Biochemist: The target is an aminotransferase class III-fold pyridoxal phosphate-dependent enzyme from Candidatus Methylacidithermus pantelleriae.

Target sequence: MPEKGRLLLERLVGLASRFSILRAPRGLGLLAGVDVVDNNGRADPQKAIQIAKRLLERGLVLVPSGVKGSSLSFCPPLTIRRKELQWALEELERVLGSMA

Starting minibinder: SKLIRIPVPGDDDDHGAFIMIGDPDNPEEPMKQFIKAAKEEEKEIKKDKSLSKKKRKKKLRTIRNLIRNAKKLKEAVKQ

Here is the predicted structure of the unmutated complex.
Amino acid sequence: MPEKGRLLLERLVGLASRFSILRAPRGLGLLAGVDVVDNNGRADPQKAIQIAKRLLERGLVLVPSGVKGSSLSFCPPLTIRRKELQWALEELERVLGSMA
Amino acid sequence: SKLIRIPVPGDDDDHGAFIMIGDPDNPEEPMKQFIKAAKEEEKEIKKDKSLSKKKRKKKLRTIRNLIRNAKKLKEAVKQ
Repeated sequence: MPEKGRLLLERLVGLASRFSILRAPRGLGLLAGVDVVDNNGRADPQKAIQIAKRLLERGLVLVPSGVKGSSLSFCPPLTIRRKELQWALEELERVLGSMA
Repeated sequence: SKLIRIPVPGDDDDHGAFIMIGDPDNPEEPMKQFIKAAKEEEKEIKKDKSLSKKKRKKKLRTIRNLIRNAKKLKEAVKQ
């Protein structure tokens, strides 16, 4: 349980360091998130929707969160298998790479 | 493809996050299932007698924002 939360946050931090459209990776246990921003660092809900749509086309449902709809948040069940969590993060990475 | 239940965190204001395994050939259906599950969770939050008024208000705000965003995503997928 704590190991999966560390994996999730470490991967989001790594993605945010590699992809400038992501900011403010954060987490508490298996609750984690990251903000989607434009080139000026402002909330970009249209890019968040684009990311979510491409993830859905790959079989991952990740609904943007927050009042502006510009955050990508992860709240998997406590019983999520490590392989499922890694798959979800790999799909996110692939989508981000296709947009860079 | 497996559907993963939609949790709503009790102590997290804007960090409602959900992972569901969908169907690439039918992306609208998992969005319908997500919205249905989120509306059911909204009803459970309203009924939960163990929540303080402040905590209930926070959870309702979170789930309602999520439902709104899910509807926007569902519309984007239809196009």

Structural biologist: All structures and binding outcomes here are computed predictions, not measurements.

Biochemist: What happens when the binder takes Gly16Val, Met20His and Leu66Val?

Structural biologist: It becomes a poorer predicted binder. Originally, loop residue Met20 lies against target Val61 and shares a backbone hydrogen bond with it, while Leu66 in the second helix meets target Val63. Gly16 only grazes the target. Both hydrophobic contacts could suffer, but the mutant cannot be placed reliably, so its contacts are unknown.

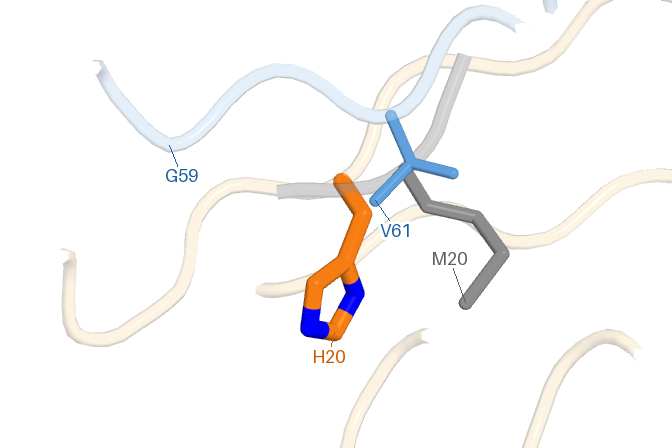
Met20His near target Gly59 and Val61, with the old side chain gray, the new one orange and target residues blue. In every panel, a dashed line is a polar contact in that particular model; the text follows the consensus of the predictions, so the two can differ.

Biochemist: What about Pro7Leu with Met31Tyr?

Structural biologist: They are predicted to diminish binding. Loop residue Pro7 rests on target Cys75, and Met31 in the first helix on target Leu56. Leucine may loosen the loop and tyrosine may fit less easily than flexible methionine, though no dependable pose emerges to check.

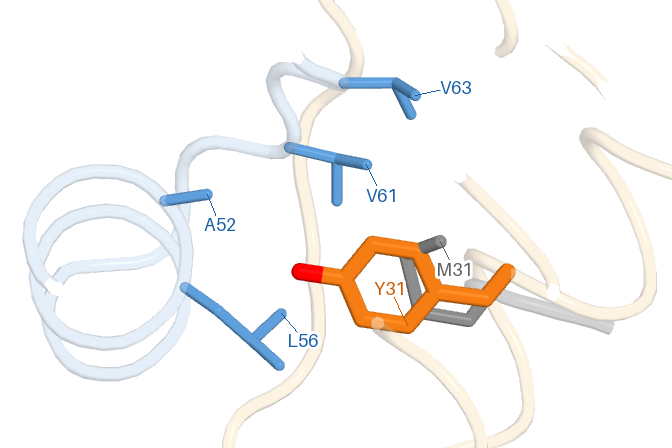
Met31Tyr with target Ala52, Leu56, Val61 and Val63.

Biochemist: And Phe18Tyr with Met31Gln?

Structural biologist: This is a poorer predicted binder, with an uncertain pose. The binder's Phe18 only brushes target Val61, Leu62, Ser73 and Cys75. Glutamine puts a polar amide where Met31 meets target Leu56, a plausible but unproven cost.

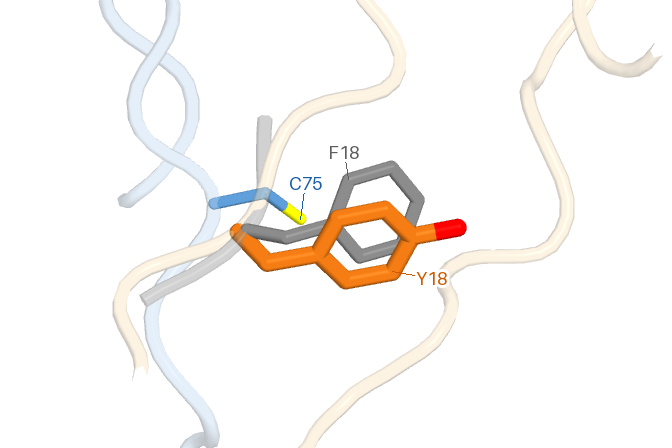
Phe18Tyr beside target Cys75.

Biochemist: How do Ala17Met and Ala70Leu fare?

Structural biologist: They are predicted to diminish binding. The binder's Ala17 sits against target Ser73 and makes a backbone hydrogen bond with target Cys75, while its Ala70 meets target Val63. Larger side chains might crowd these spots, but the model settles on no arrangement.

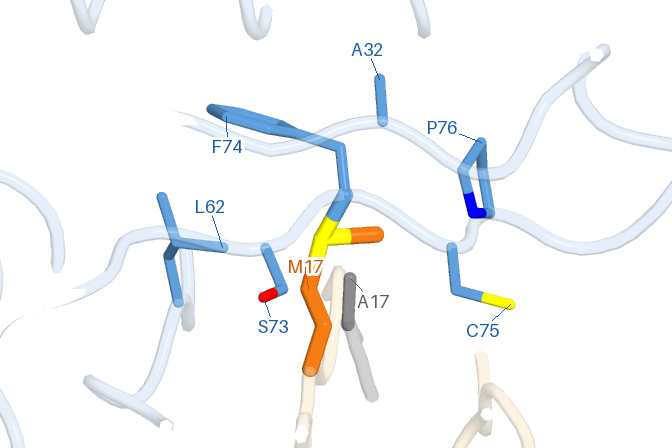
Ala17Met with target Leu62, Ser73, Phe74 and Cys75.

Biochemist: What comes of Asp14Asn, Asn69Tyr and Leu73Trp?

Structural biologist: A poorer predicted binder, without a trustworthy pose. Asp14 is peripheral, but the binder's Asn69 hydrogen-bonds to the backbone of target Pro64 and Gly66, and its Leu73 nestles against target Ala52, Lys53 and Val63. Bulky rings may disrupt either site.

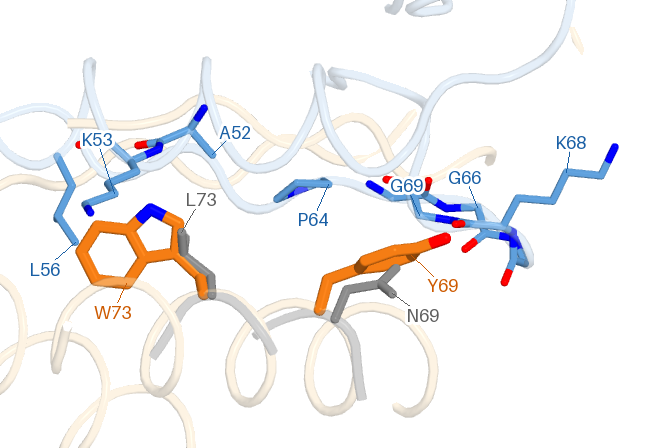
Leu73Trp and Asn69Tyr laid onto the earlier pose, near target Ala52, Lys53, Leu56, Pro64 and Gly66.

Biochemist: And Phe18Trp, Arg68Glu and Asn69Ser?

Structural biologist: Together they are predicted to diminish binding. Arg68 normally hydrogen-bonds to the backbone of target Val67. Glutamate cannot donate such a bond, and serine may be too short to replace Asn69. With the placement unresolved, this and any effect of Trp18 remain conjecture.

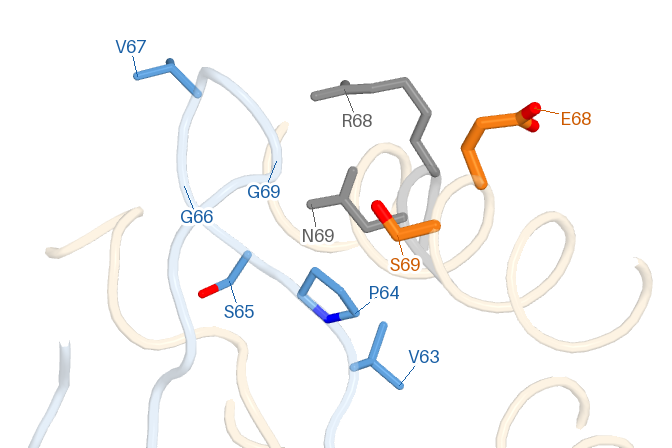
Asn69Ser and Arg68Glu beside target Pro64, Gly66 and Val67.

Biochemist: What about Met31Gln with Arg68His?

Structural biologist: That design is a poorer predicted binder and has no reliable pose. Glutamine is a less natural partner for target Leu56, and histidine may fall short of target Val67, but their effects cannot be separated.

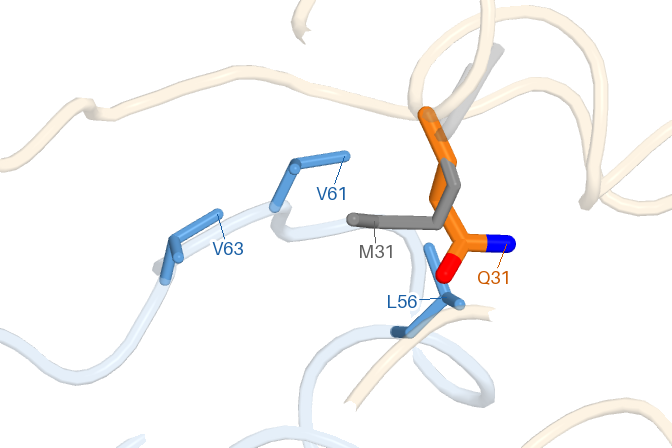
Met31Gln with target Leu56, Val61 and Val63.

Biochemist: How about Phe18Ser, Met20Gln and Lys72Leu?

Structural biologist: They are predicted to diminish binding. Of the original residues, only Met20 is well engaged, at target Val61, while Lys72 just skims target Ile49. The new arrangement is too uncertain to identify a cause.

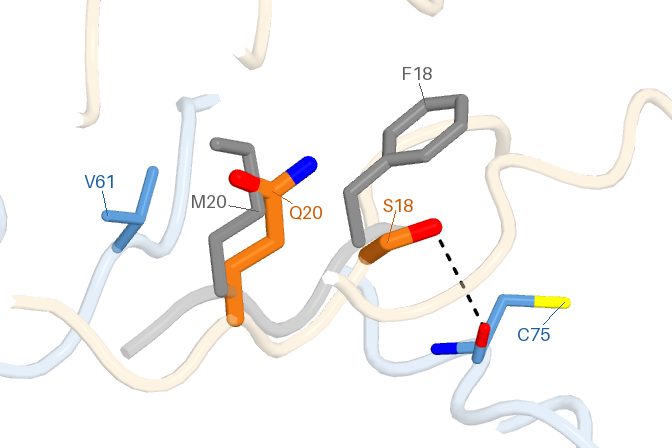
Phe18Ser and Met20Gln near target Val61 and Cys75.

Biochemist: And Phe18Tyr with Asn65Phe?

Structural biologist: This too is a poorer predicted binder. Asn65 in the second helix leans on target Val67. Phenylalanine might seem a good partner for valine, but no credible pose forms, and the old contacts don't explain why.

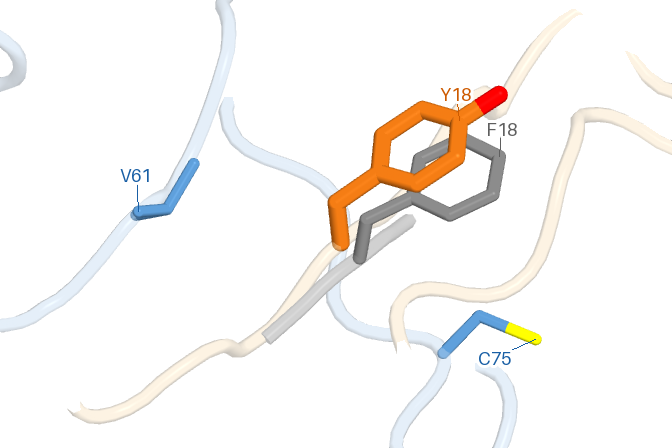
Phe18Tyr near target Val61 and Cys75.

Biochemist: What do Asp14Glu and Ile21Arg do?

Structural biologist: They are predicted to boost binding, and this design becomes the current lead. Both lie in loops, where Asp14 grazes target Ser65 and its neighbours, and Ile21 grazes target Gly59 and Trp87. Neither replacement makes a persistent contact here, so the contacts leave the gain unexplained.

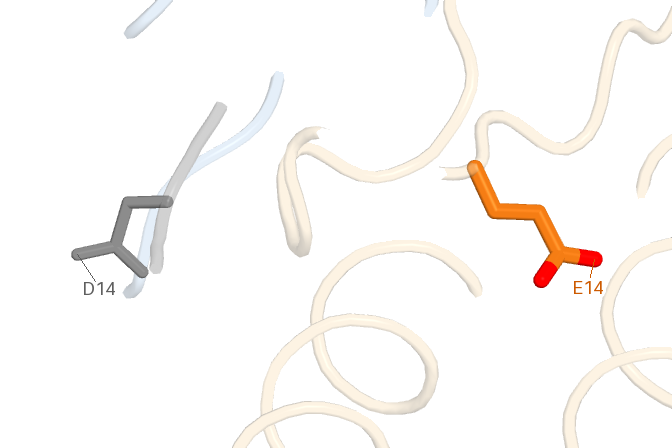
Asp14Glu with the old binder laid onto the new pose and no target residue close enough to draw.

Biochemist: On that background, what about Lys2Asn and Phe18Thr?

Structural biologist: The result is a better predicted binder, and both mutations carry forward. Position 2 gives up its contact with target Glu84. Phe18 has no lasting contact in the design being mutated, whereas Thr18 hydrogen-bonds to the backbone of target Cys75. That bond may help, though the earlier serine design suggests a hydroxyl here is no guarantee.

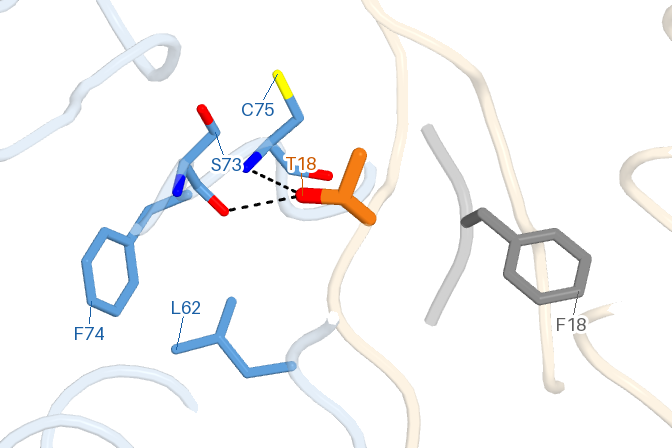
Phe18Thr near target Ser73, Phe74 and Cys75, with the old binder laid onto the new pose.

Biochemist: And Glu14Phe, Met20Ala and Leu73Met?

Structural biologist: They are predicted to diminish binding sharply. Where Glu14 only skims target Leu31, Phe14 spreads across it and target Arg26, Gly27, Leu28 and Ala32. Ala20 keeps the backbone bond to target Val61 but loses the side-chain contact. Met73 trades target Lys53 for Leu56. Any of these could contribute, and the added hydrophobic contact evidently fails to rescue the design.

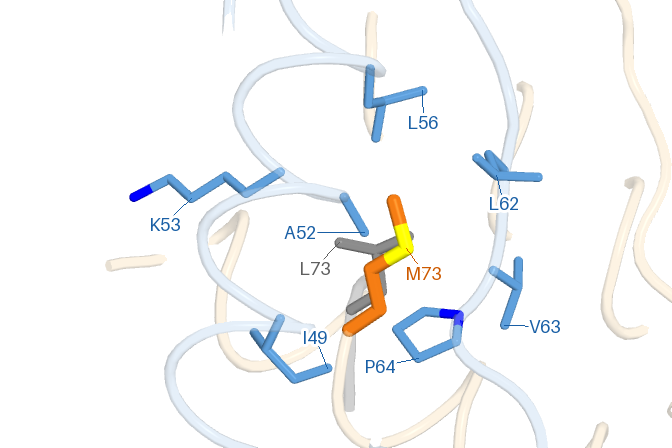
Leu73Met among target Ala52, Lys53, Leu56 and Val63.

Biochemist: What happens with Pro7Asn, Gly16Ile and Thr18Leu?

Structural biologist: That makes a poorer predicted binder than the current lead. Asn7 loses proline's contact with target Cys75, and Leu18, lacking a hydroxyl, loses the hydrogen bond to that residue. Ile16 only brushes the surface, so probably offers little in return.

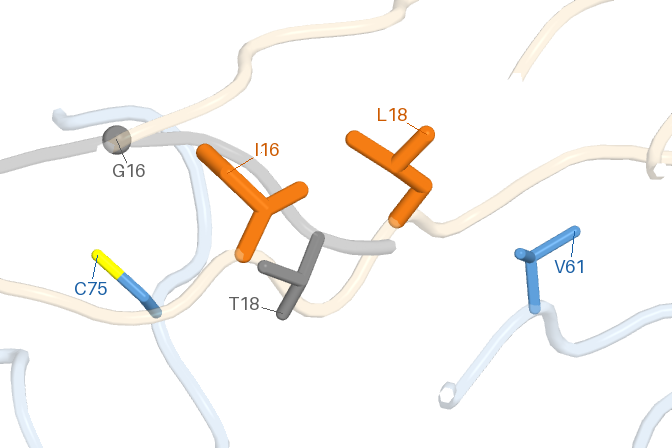
Thr18Leu and Gly16Ile near target Val61 and Cys75, with the old binder laid onto the new pose.

Biochemist: And Gly16Ile with Thr18Pro?

Structural biologist: They are predicted to diminish binding, even though the binder's Ile4 gains contact with target Pro77. The hydrogen bond to target Cys75 disappears again, and Ile16 finds no regular partner. Since this design and the previous one both replace Gly16 and Thr18, either loss could matter.

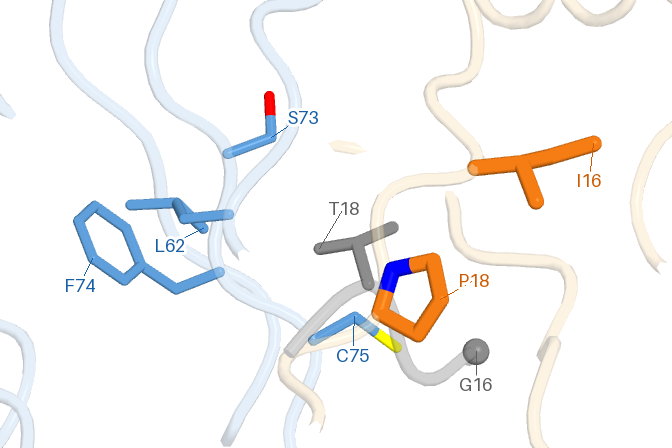
Thr18Pro and Gly16Ile near target Ser73, Phe74 and Cys75.

Biochemist: How do Pro9Gln, Pro30Thr and Lys36Glu fare?

Structural biologist: They give a better predicted binder, now the current lead. In the first helix, Pro30 rests on target Val61, while Thr30 meets target Leu56 instead, perhaps helped by its methyl group. Positions 9 and 36 have no sustained contact before or after, and the binder's Pro7 slips off target Cys75. No single mutation can take the credit.

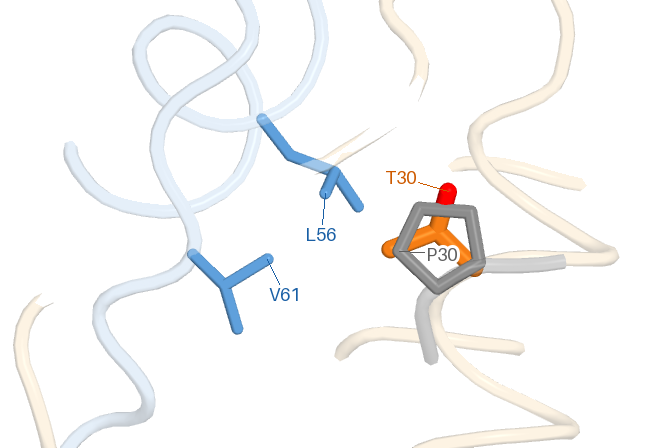
Pro30Thr with target Leu56 and Val61.

Biochemist: What about Ala17Gly, Met20Gln and Val77Ala?

Structural biologist: These are predicted to boost binding, and all are kept. Gln20 preserves both the backbone bond and the side-chain contact with target Val61, suggesting that its methylene groups can stand in for methionine. Gly17 loses the backbone bond to target Cys75, and Ala77 only grazes target Lys53 and Leu56, which valine contacts fully. The binder's Pro7 returns to target Cys75, so smaller residues may let it resettle, but the contacts explain the gain only partly.

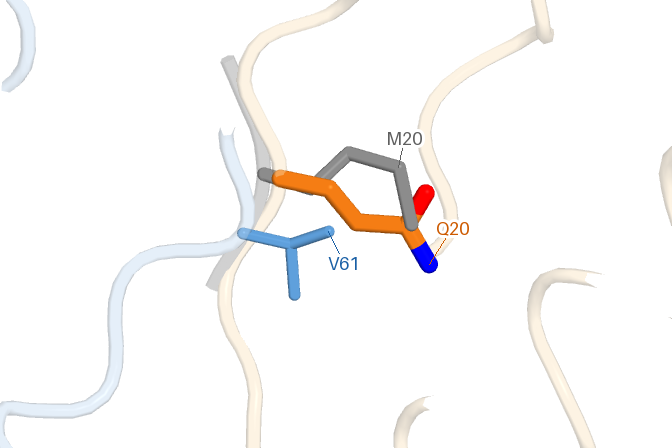
Met20Gln beside target Val61.

Biochemist: And Asp12Asn, Leu73His and Gln79Met?

Structural biologist: This is a much poorer predicted binder than the current lead. Position 12 still has no stable contact, and position 79 still only brushes target Lys53. His73 hydrogen-bonds to the backbone of target Ala52 and reaches target Leu56 and Val63, but loses leucine's contact with target Lys53. A polar ring may suit this largely hydrophobic patch badly, though the mutation is not isolated.

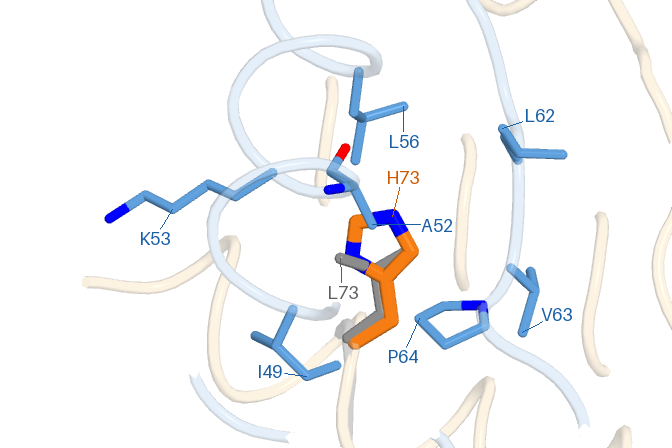
Leu73His among target Ala52, Lys53, Leu56 and Val63.

Biochemist: Which design is best overall?

Structural biologist: The one completed by Ala17Gly, Met20Gln and Val77Ala, which also carries Lys2Asn, Pro9Gln, Asp14Glu, Phe18Thr, Ile21Arg, Pro30Thr and Lys36Glu. It is a far better predicted binder than the start, with a confidently modelled interface.

Final sequence: SNLIRIPVQGDDDEHGGTIQRGDPDNPEETMKQFIEAAKEEEKEIKKDKSLSKKKRKKKLRTIRNLIRNAKKLKEAAKQ

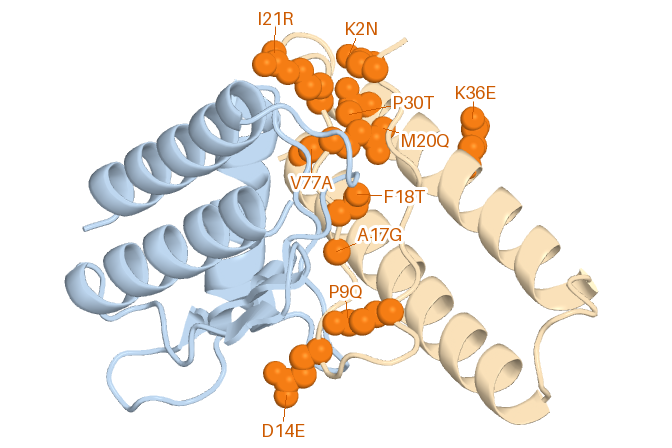
The whole final complex, with the target pale blue, the binder pale orange and side chains that differ from the start as orange spheres.

Biochemist: So what does this target want from a binder?

Structural biologist: The predictions favor a loop whose backbone pairs with target Val61 and Gly59 through binder positions 20 and 22, with a side chain at 20 long enough to cover Val61. Nonpolar surfaces surround it. The binder's Ile4, Pro7 and Ile19 cover target Pro77, Cys75, and Phe74 with Pro76, respectively. Its Pro27, Thr30 and Met31 gather on target Leu56, its Phe34, Leu66 and Ala70 on target Val63, and its Leu73 on target Ala52 and Lys53.

They also favor hydrogen-bond donors at binder positions 68 and 69, facing the target backbone from Pro64 to Val67. In the final model, the binder's Glu14 forms a salt bridge with target Arg26 and its Arg21 lies against target Trp87, although neither contact is present when those mutations first appear. Threonine is favored at 18, but its hydrogen bond is not among the final model's main contacts.

The predictions argue against replacing the binder's Gly16, Met31, Arg68, Asn69 or Leu73, trimming position 20 to alanine, or adding aromatic bulk just to gain contact. Each of those changes comes with other mutations, so these are cautions rather than rules.